# A minibinder on a magnesium chelatase ChlI-like domain

The surface covered by this binder combined a leucine-rich patch, an adjoining loop and an exposed strand with arginines at one end. It belonged to a magnesium chelatase ChlI-like catalytic domain-containing protein from unclassified Chloroflexota, and the sequence may represent just one domain.

Target sequence: MPSVLATLLSATLHGIAGRLVRVEVDVAPGLPGFTIVGLPDAALSEARERVRGALRNAGFHHPPRRITVNLAPAELRKAGASLDLAIALGILLGSEQLRAGPGRVGLIGELGLGGEVRPVPGTLPMCLAMARHGVRRVLVPARPSGRRASLPGSHRCRWRRSPRPPRSSGRPARVA

Starting binder: MVVVFEKDDEELIKRLAKKYGDPTFIWALELVKVVERLGKGKAFLVINDWDRMTEEDRKELKKLLKNQ

Folding the sequences together gives this model.
């Protein structure tokens, strides 16, 4: 039967700034395989094993199909593991283990081999990049139990209509 | 604005989706369930358009933050 293309939004760091990344996952008939294109770094190239392990340990199956992950824009170097969560969900959508919903939701997170979803450095700049692109909903992982980051944006969003750039003042807030 | 949602907050999220005509709340709720299944932990929902919400809705969301 035909291939299924899933598109999800994530982000990576470029310097200290977040940059939006479109994660396009194609799950197609053919010899099983897993290819990432679009300038992944070495750590991101290893996402195949993290995603495979996470899916298996969570009770999903890793499809024995030809999986291609394209990271757009192609000229942007992608670093680190912030894209793992989007890749995993793209595989679930592309293999019809998850039904696509309407609209855009961003995803930022690293997957461990045991399936845990972990926060990544630079989550705040990445969320700001999502906001600048009109992505109104973003999922980020919580820290393991007992750790809560202060959420400075929650206080500031309550009533501010200041013309200043919101949430972009370089404050080192952690999204817990 | 970052708001922490657990599955027990489903009714609030459904009400917000209906009130604002925004199905991304429902899509995000479905994704939270998948993310929590993957990680055996919690996921946070970031609401980047917090300023578009009414003061009453913001107060209700803040109650969730205080209970976390």
């Amino acid at each position: 039967m035909p291939s299924v293309l899933a598109t999800l939004l994530s982000a990576t760091l470029h310097g200290i700034a977040g940059r939006l990344v479109r994660v396009e996952v194609d799950v197609a008939p053919g010899l099983p395989g897993f290819t990432i294109v679009g300038l992944p770094d070495a750590a991101l190239s290893e996402a195949r094993e993290r995603v495979r392990g996470a899916l298996r340990n969570a009770g999903f199956h890793h499809p024995p199909r030809r999986i291609t992950v394209n990271l757009a824009p192609a000229e942007l170097r992608k670093a680190g593991a912030s894209l793992d969560l989007a890749i995993a969900l793209g595989i679930l959508l592309g293999s019809e283990q998850l039904r696509a919903g309407p609209g855009r939701v961003g995803l930022i997170g690293e997957l461990g081999l045991g399936g845990e979803v972990r926060p990544v450095p630079g989550t705040l700049p990445m969320c700001l990049a999502m906001a600048r692109h009109g992505v109104r909903r973003v999922l980020v992982p919580a820290r393991p139990s007992g750790r809560r980051a202060s959420l400075p944006g929650s206080h500031r969003c309550r009533w501010r209509r200041s013309p200043r750039p919101p949430r972009s003042s370089g404050r080192p807030a952690r999204v817990a | 604005m970052v708001v922490v949602f657990e599955k027990d907050d489903e009714e609030l999220i459904k009400r917000l989706a209906k009130k604002y005509g925004d199905p991304t709340f429902i899509w995000a709720l479905e994704l939270v369930k998948v993310v929590e299944r993957l990680g055996k932990g919690k996921a946070f929902l970031v609401i980047n358009d917090w300023d578009r919400m009414t003061e009453e809705d913001r107060k209700e969301l803040k109650k969730l933050l205080k209970n976390q």

The 68-residue binder laid its second helix across the target's F60, L89, L98 and V105, and paired its second strand with the target's backbone from R136 to A142. All structures and binding effects here were computed, not measured. Each design was made from, and compared with, the best so far, called the baseline.

## The helix face and the paired strand

The first design was P23E/F44K. Binder P23 had rested on target P102, while F44 had packed against target V140 and A142 and shared a backbone hydrogen bond with V140. In simulations of the complex, the variant was predicted to bind less favorably than the baseline. Both new residues kept those contacts, but binder V2 lost target L151 and L45 lost L139. Neither replacement could be blamed individually, and both were dropped.

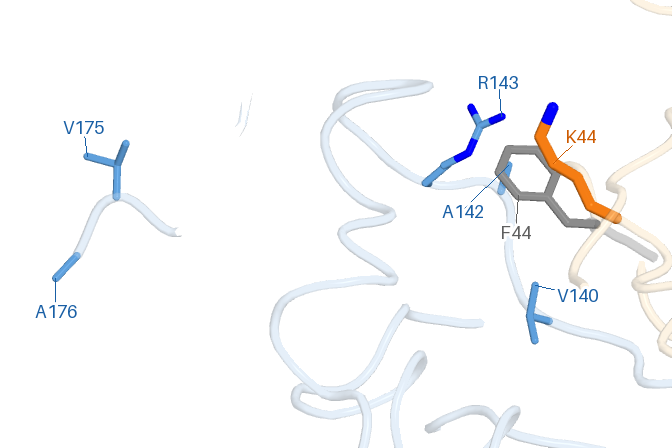
F44K near target V140, A142 and R143, with the old side chain gray, the new one orange and target residues blue. The close-ups each come from a single predicted structure, whose polar contacts are dashed; only those that persist from model to model count as bonds in the text.

P23E/K63E paired the same proline replacement, beside target P102, with one at a lysine that had no steady target contact. It was predicted to weaken binding. E23 still touched P102, and E63 remained free. Proline suits the start of a helix, so losing it may have hurt both designs, although P23E was never tested alone.

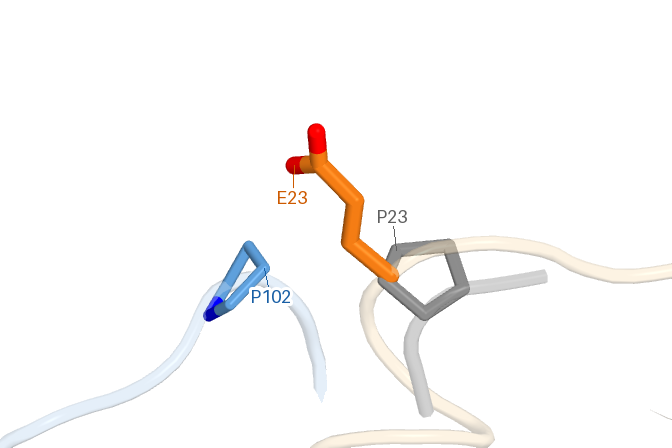
P23E beside target P102.

L31F enlarged a helix residue that had packed on target V105 and L139. With it applied, predicted binding went down. The ring reached target L8, L89, L98 and L107 but left L139, while binder W27 lost L98 and R99. The larger side chain probably crowded its neighbor, so reaching more residues did not mean fitting better.

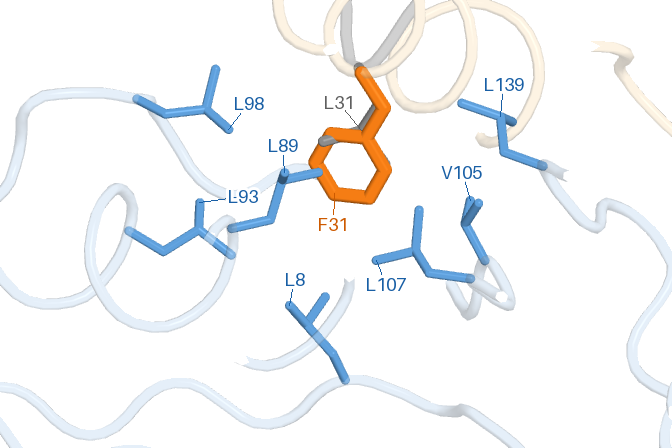
L31F among target L8, L89, L98, V105, L107 and L139.

E6P/F44K changed a loop glutamate with no steady target contact, along with the phenylalanine lying on target V140 and A142. The modelled variant bound far more favorably and became the baseline. K44 preserved the old contacts and P6 made none, but binder M1 now reached target C127 and F5 reached A142. Proline may have stiffened the loop helpfully, though the gain could only be credited to the pair.

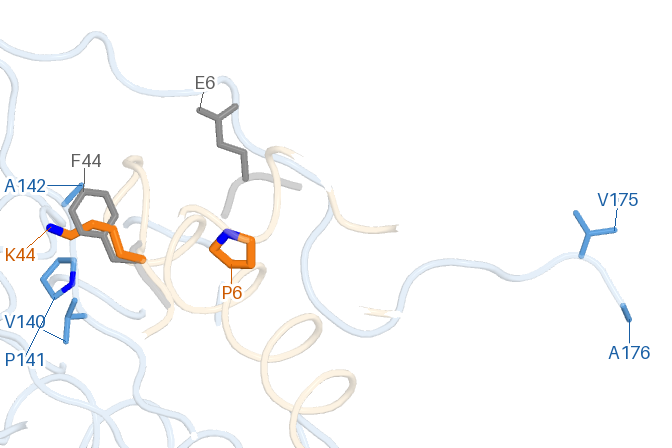
E6P/F44K, with target V140, P141 and A142 nearby.

K14E reversed a charge in the binder's first helix, at a position without a steady partner on the target. It had essentially no effect on predicted binding and was not kept. E14 also stayed clear of the target, which probably explained the indifference.

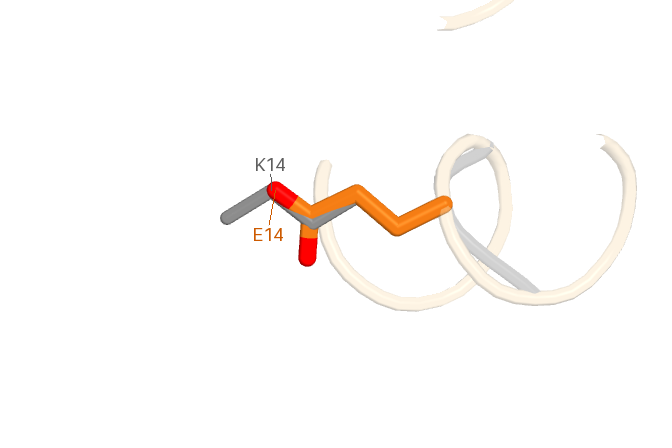
K14E, with the old binder laid onto the new pose and no target residue close enough to draw.

## Along the target's strand

V46L lengthened a residue that had packed on target C127, V138 and V140, with a backbone hydrogen bond to V138. Predicted binding fell sharply. Leucine kept the same partners, while binder D22 lost its salt bridge to target R136. The contacts explained little, but valine's compact, branched shape may have suited the strand better.

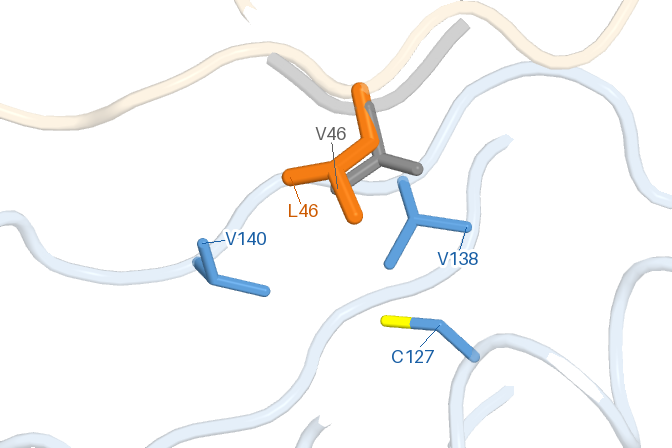
V46L against target C127, V138 and V140.

F25E/K44N replaced the phenylalanine resting on target R137 and the lysine lying along V140 and A142. This variant was computed to bind far less favorably than the baseline. E25 formed a salt bridge with R137, but binder D22 lost its own and the pose shifted, while N44 retained the lysine's contacts. The new acid may simply have displaced the old one, though its effect could not be separated from that of K44N.

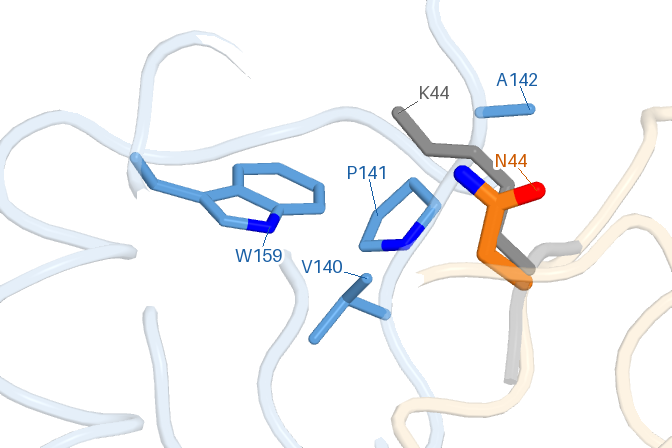
K44N near target V140, P141 and A142, with the old binder laid onto the new pose.

N48V changed an asparagine that had packed on target A131 and R136 and hydrogen-bonded to the backbones of V135 and R136. It improved predicted binding and joined E6P/F44K in the baseline. The strand slid by two residues, a change of register: binder V48 now paired with target V138, V46 with V140, K44 with A142 and W50 with R136. Valine favors strands more than asparagine does and may have stabilized this alignment, which also set binder W50 on target L128 and A131, and D51 beside the arginines.

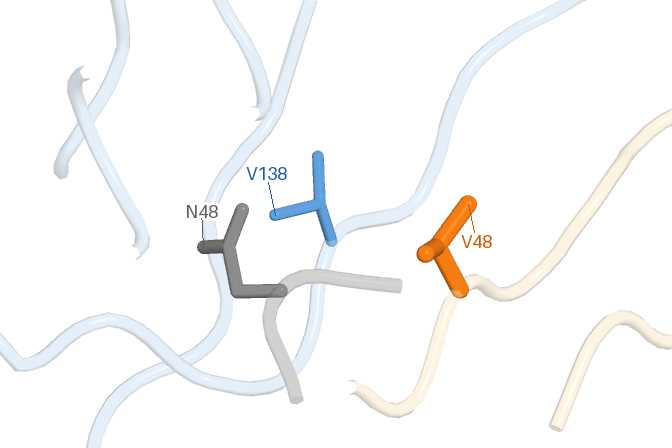
N48V beside target V138, with the old binder laid onto the new pose.

## The rim of the helix face

R37E/E60K reversed two charges. Binder R37 had packed on target F60 and hydrogen-bonded to the backbones of A58 and G59, whereas binder E60 had no steady contact. Predicted binding stayed about flat, so the baseline stood. E37 kept the packing without the hydrogen bonds, and K60 stayed free. Those bonds appeared dispensable, unless the second replacement compensated.

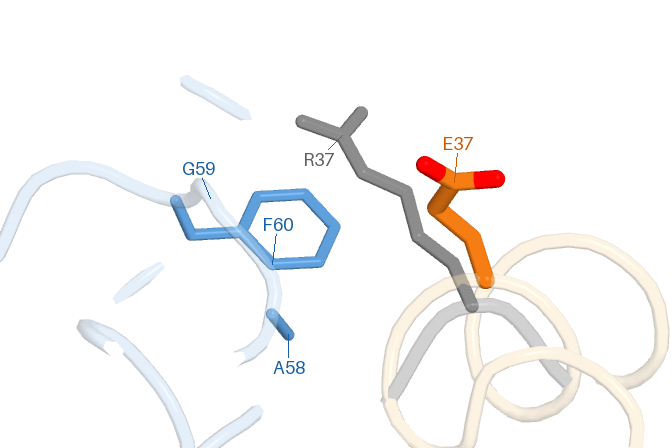
R37E beside target A58, G59 and F60.

## The strand and its flanking arginines

V48F placed a ring at the position paired with target V138. The modelled variant bound far less favorably than the baseline. F48 kept the backbone bond and packed on target C127 and V138, but the pose shifted, separating binder L61 from target L124 and V35 from L139. The ring was probably too bulky to let the surrounding surfaces meet.

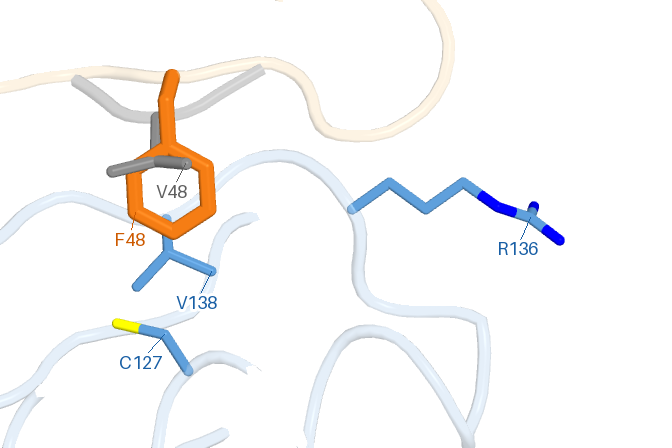
V48F among target C127, R136 and V138.

V32F/D49Q altered a helix valine packed on target L139 and an aspartate salt-bridged to R137. The pair greatly weakened predicted binding. In the shifted pose both new residues only grazed the target, and binder W50 lost its backbone bond to R136. Added bulk, lost charge or both could have been responsible.

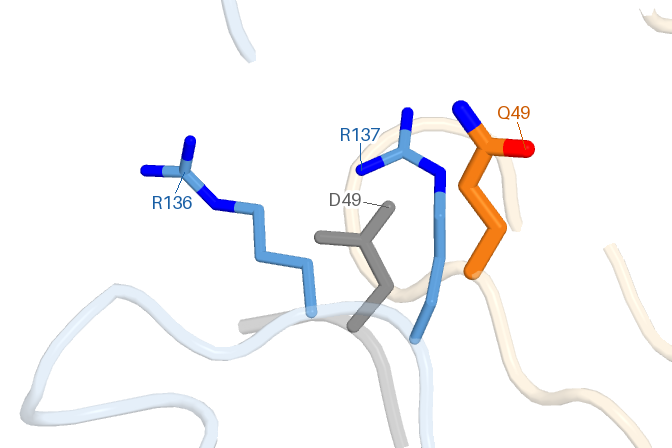
D49Q near target R136 and R137.

I47T/D49E changed an isoleucine that had just brushed target V138 and L139, and lengthened the aspartate bridging to R137. With both applied, predicted binding dropped steeply. E49 formed salt bridges with target R136 and R137, and T47 lay loosely near them, but the strand slipped back to its earlier register. Keeping the negative charge was apparently not enough to hold the alignment in this combination.

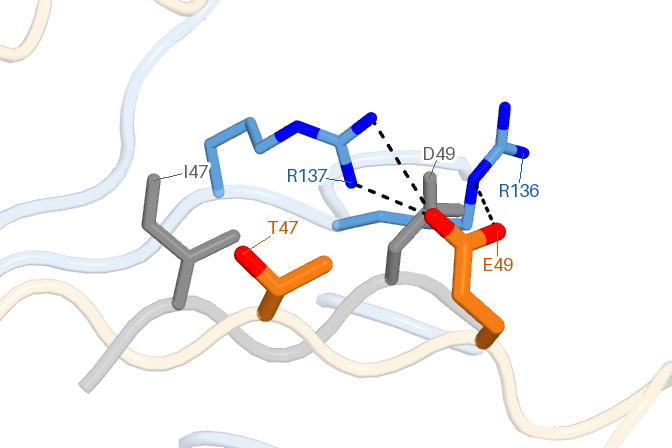
I47T/D49E near target R136 and R137, with the old binder laid onto the new pose.

V46L/D51G revisited binder V46, now paired with target V140, and removed an aspartate salt-bridged to R136 and R137. In simulations, the variant was predicted to bind far less favorably. G51 made no steady contact, and L46 paired with target V138, again the earlier register. Losing the acid may have released the strand's end, but V46L had already fared badly alone on the previous baseline.

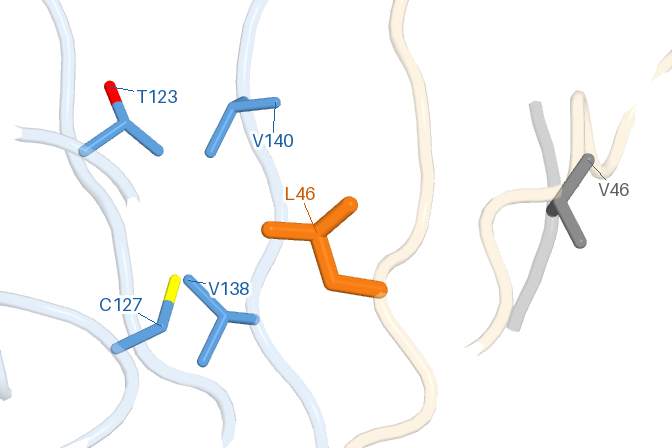
V46L among target T123, C127, V138 and V140, with the old binder laid onto the new pose.

V46F/N67H replaced the same valine opposite target V140, plus an asparagine that had only skimmed R143. It was predicted to weaken binding greatly. F46 packed on target T123, C127, V138 and V140 in the earlier register, and H67 had no steady partner. Every design that enlarged V46 had fared much worse, suggesting limited room there, although N67H could have contributed.

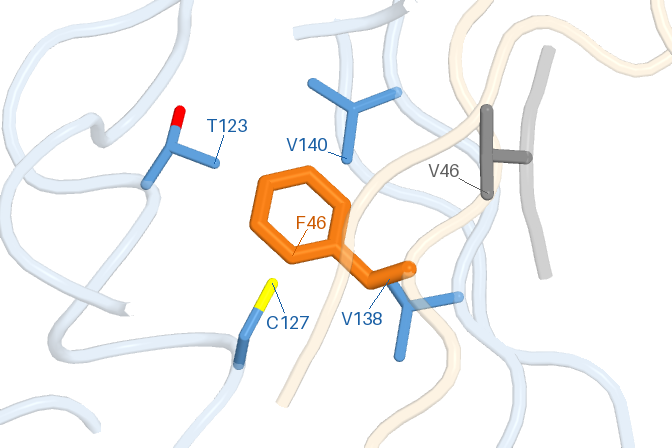
V46F against target T123, C127, V138 and V140, with the old binder laid onto the new pose.

K44W replaced a lysine that had shared a backbone bond with target A142 and packed on P144. Predicted binding went down by a wide margin. Tryptophan kept both contacts and added packing on A142, yet the pose shifted and binder V35 lost target L139. The local contacts did not explain the loss, though the rigid ring may have disturbed the helix's seating.

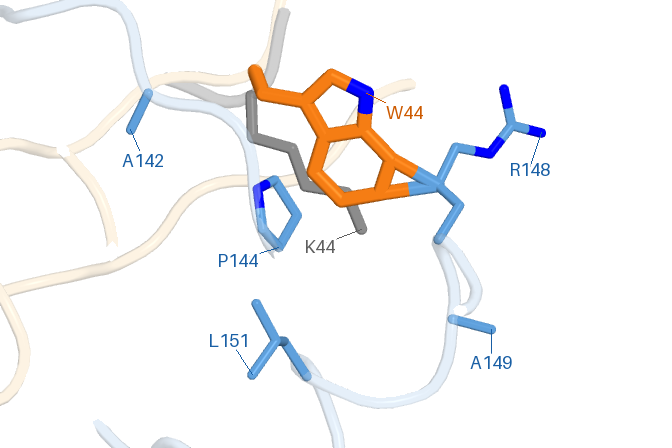
K44W near target A142, P144, R148 and L151.

D22E/D49R changed two binder aspartates that had each formed a salt bridge with target R137. The modelled variant bound far less favorably, and its placement was too uncertain for contacts to be read. An arginine facing the target's arginines could plausibly have been repelled, but D22E was not tested separately.

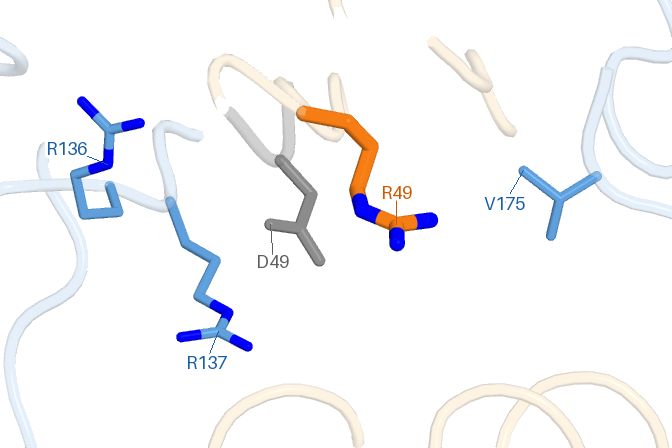
D49R near target R136, R137 and V175, with the variant laid onto the baseline's pose.

W50E replaced the tryptophan that had packed on target L128, A131 and R136 and shared a backbone bond with R136. It greatly weakened predicted binding. E50 found no steady partner despite the nearby arginines, and the strand returned to its earlier register. The broad nonpolar ring had probably anchored the newer alignment.

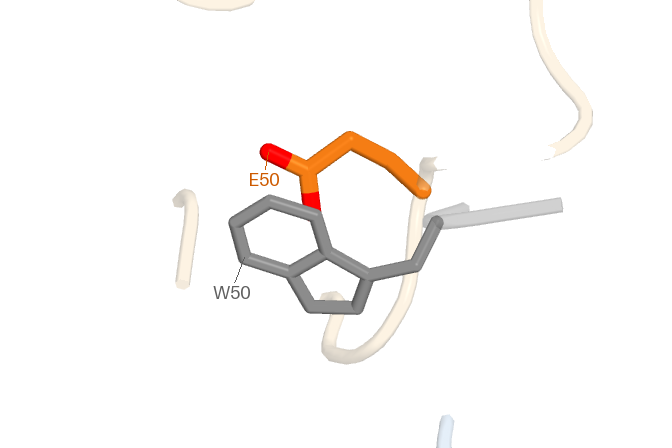
W50E, with the old binder laid onto the new pose and no target residue close enough to draw.

## The whole interface

The best design overall carried E6P/F44K/N48V. It was predicted to bind far better than the starting binder, with a confidently modelled interface.

Final binder: MVVVFPKDDEELIKRLAKKYGDPTFIWALELVKVVERLGKGKAKLVIVDWDRMTEEDRKELKKLLKNQ

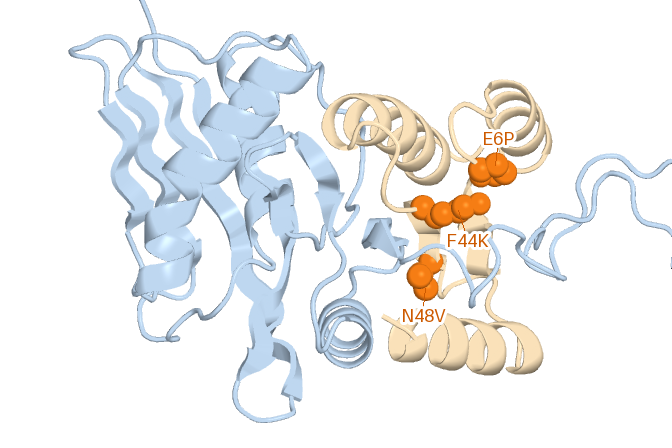
The final complex, with the target pale blue, the binder pale orange and side chains that differ from the start as orange spheres.

The predictions favored a binder strand pairing K44, V46, V48 and W50 with target A142, V140, V138 and R136, respectively. They favored compact valines at 46 and 48, tryptophan over glutamate at 50, and lysine over tryptophan at 44. P6 arrived together with K44, so its own contribution remained unknown. Aspartates at binder positions 22, 49 and 51 complemented the target's R136 and R137, though none was tested alone.

On the helix, the favored design kept nonpolar side chains, with W27 along target L98 to G101, L31 on V105, V32 and V35 on L139, and L38 on L55 and F60. Charge reversals were tolerated at binder position 14, and at 37 and 60 together. The predictions argued against aromatic bulk at 31, 44 and 48, against enlarging 46, and against changes that let the strand slip back, even when they added local contacts.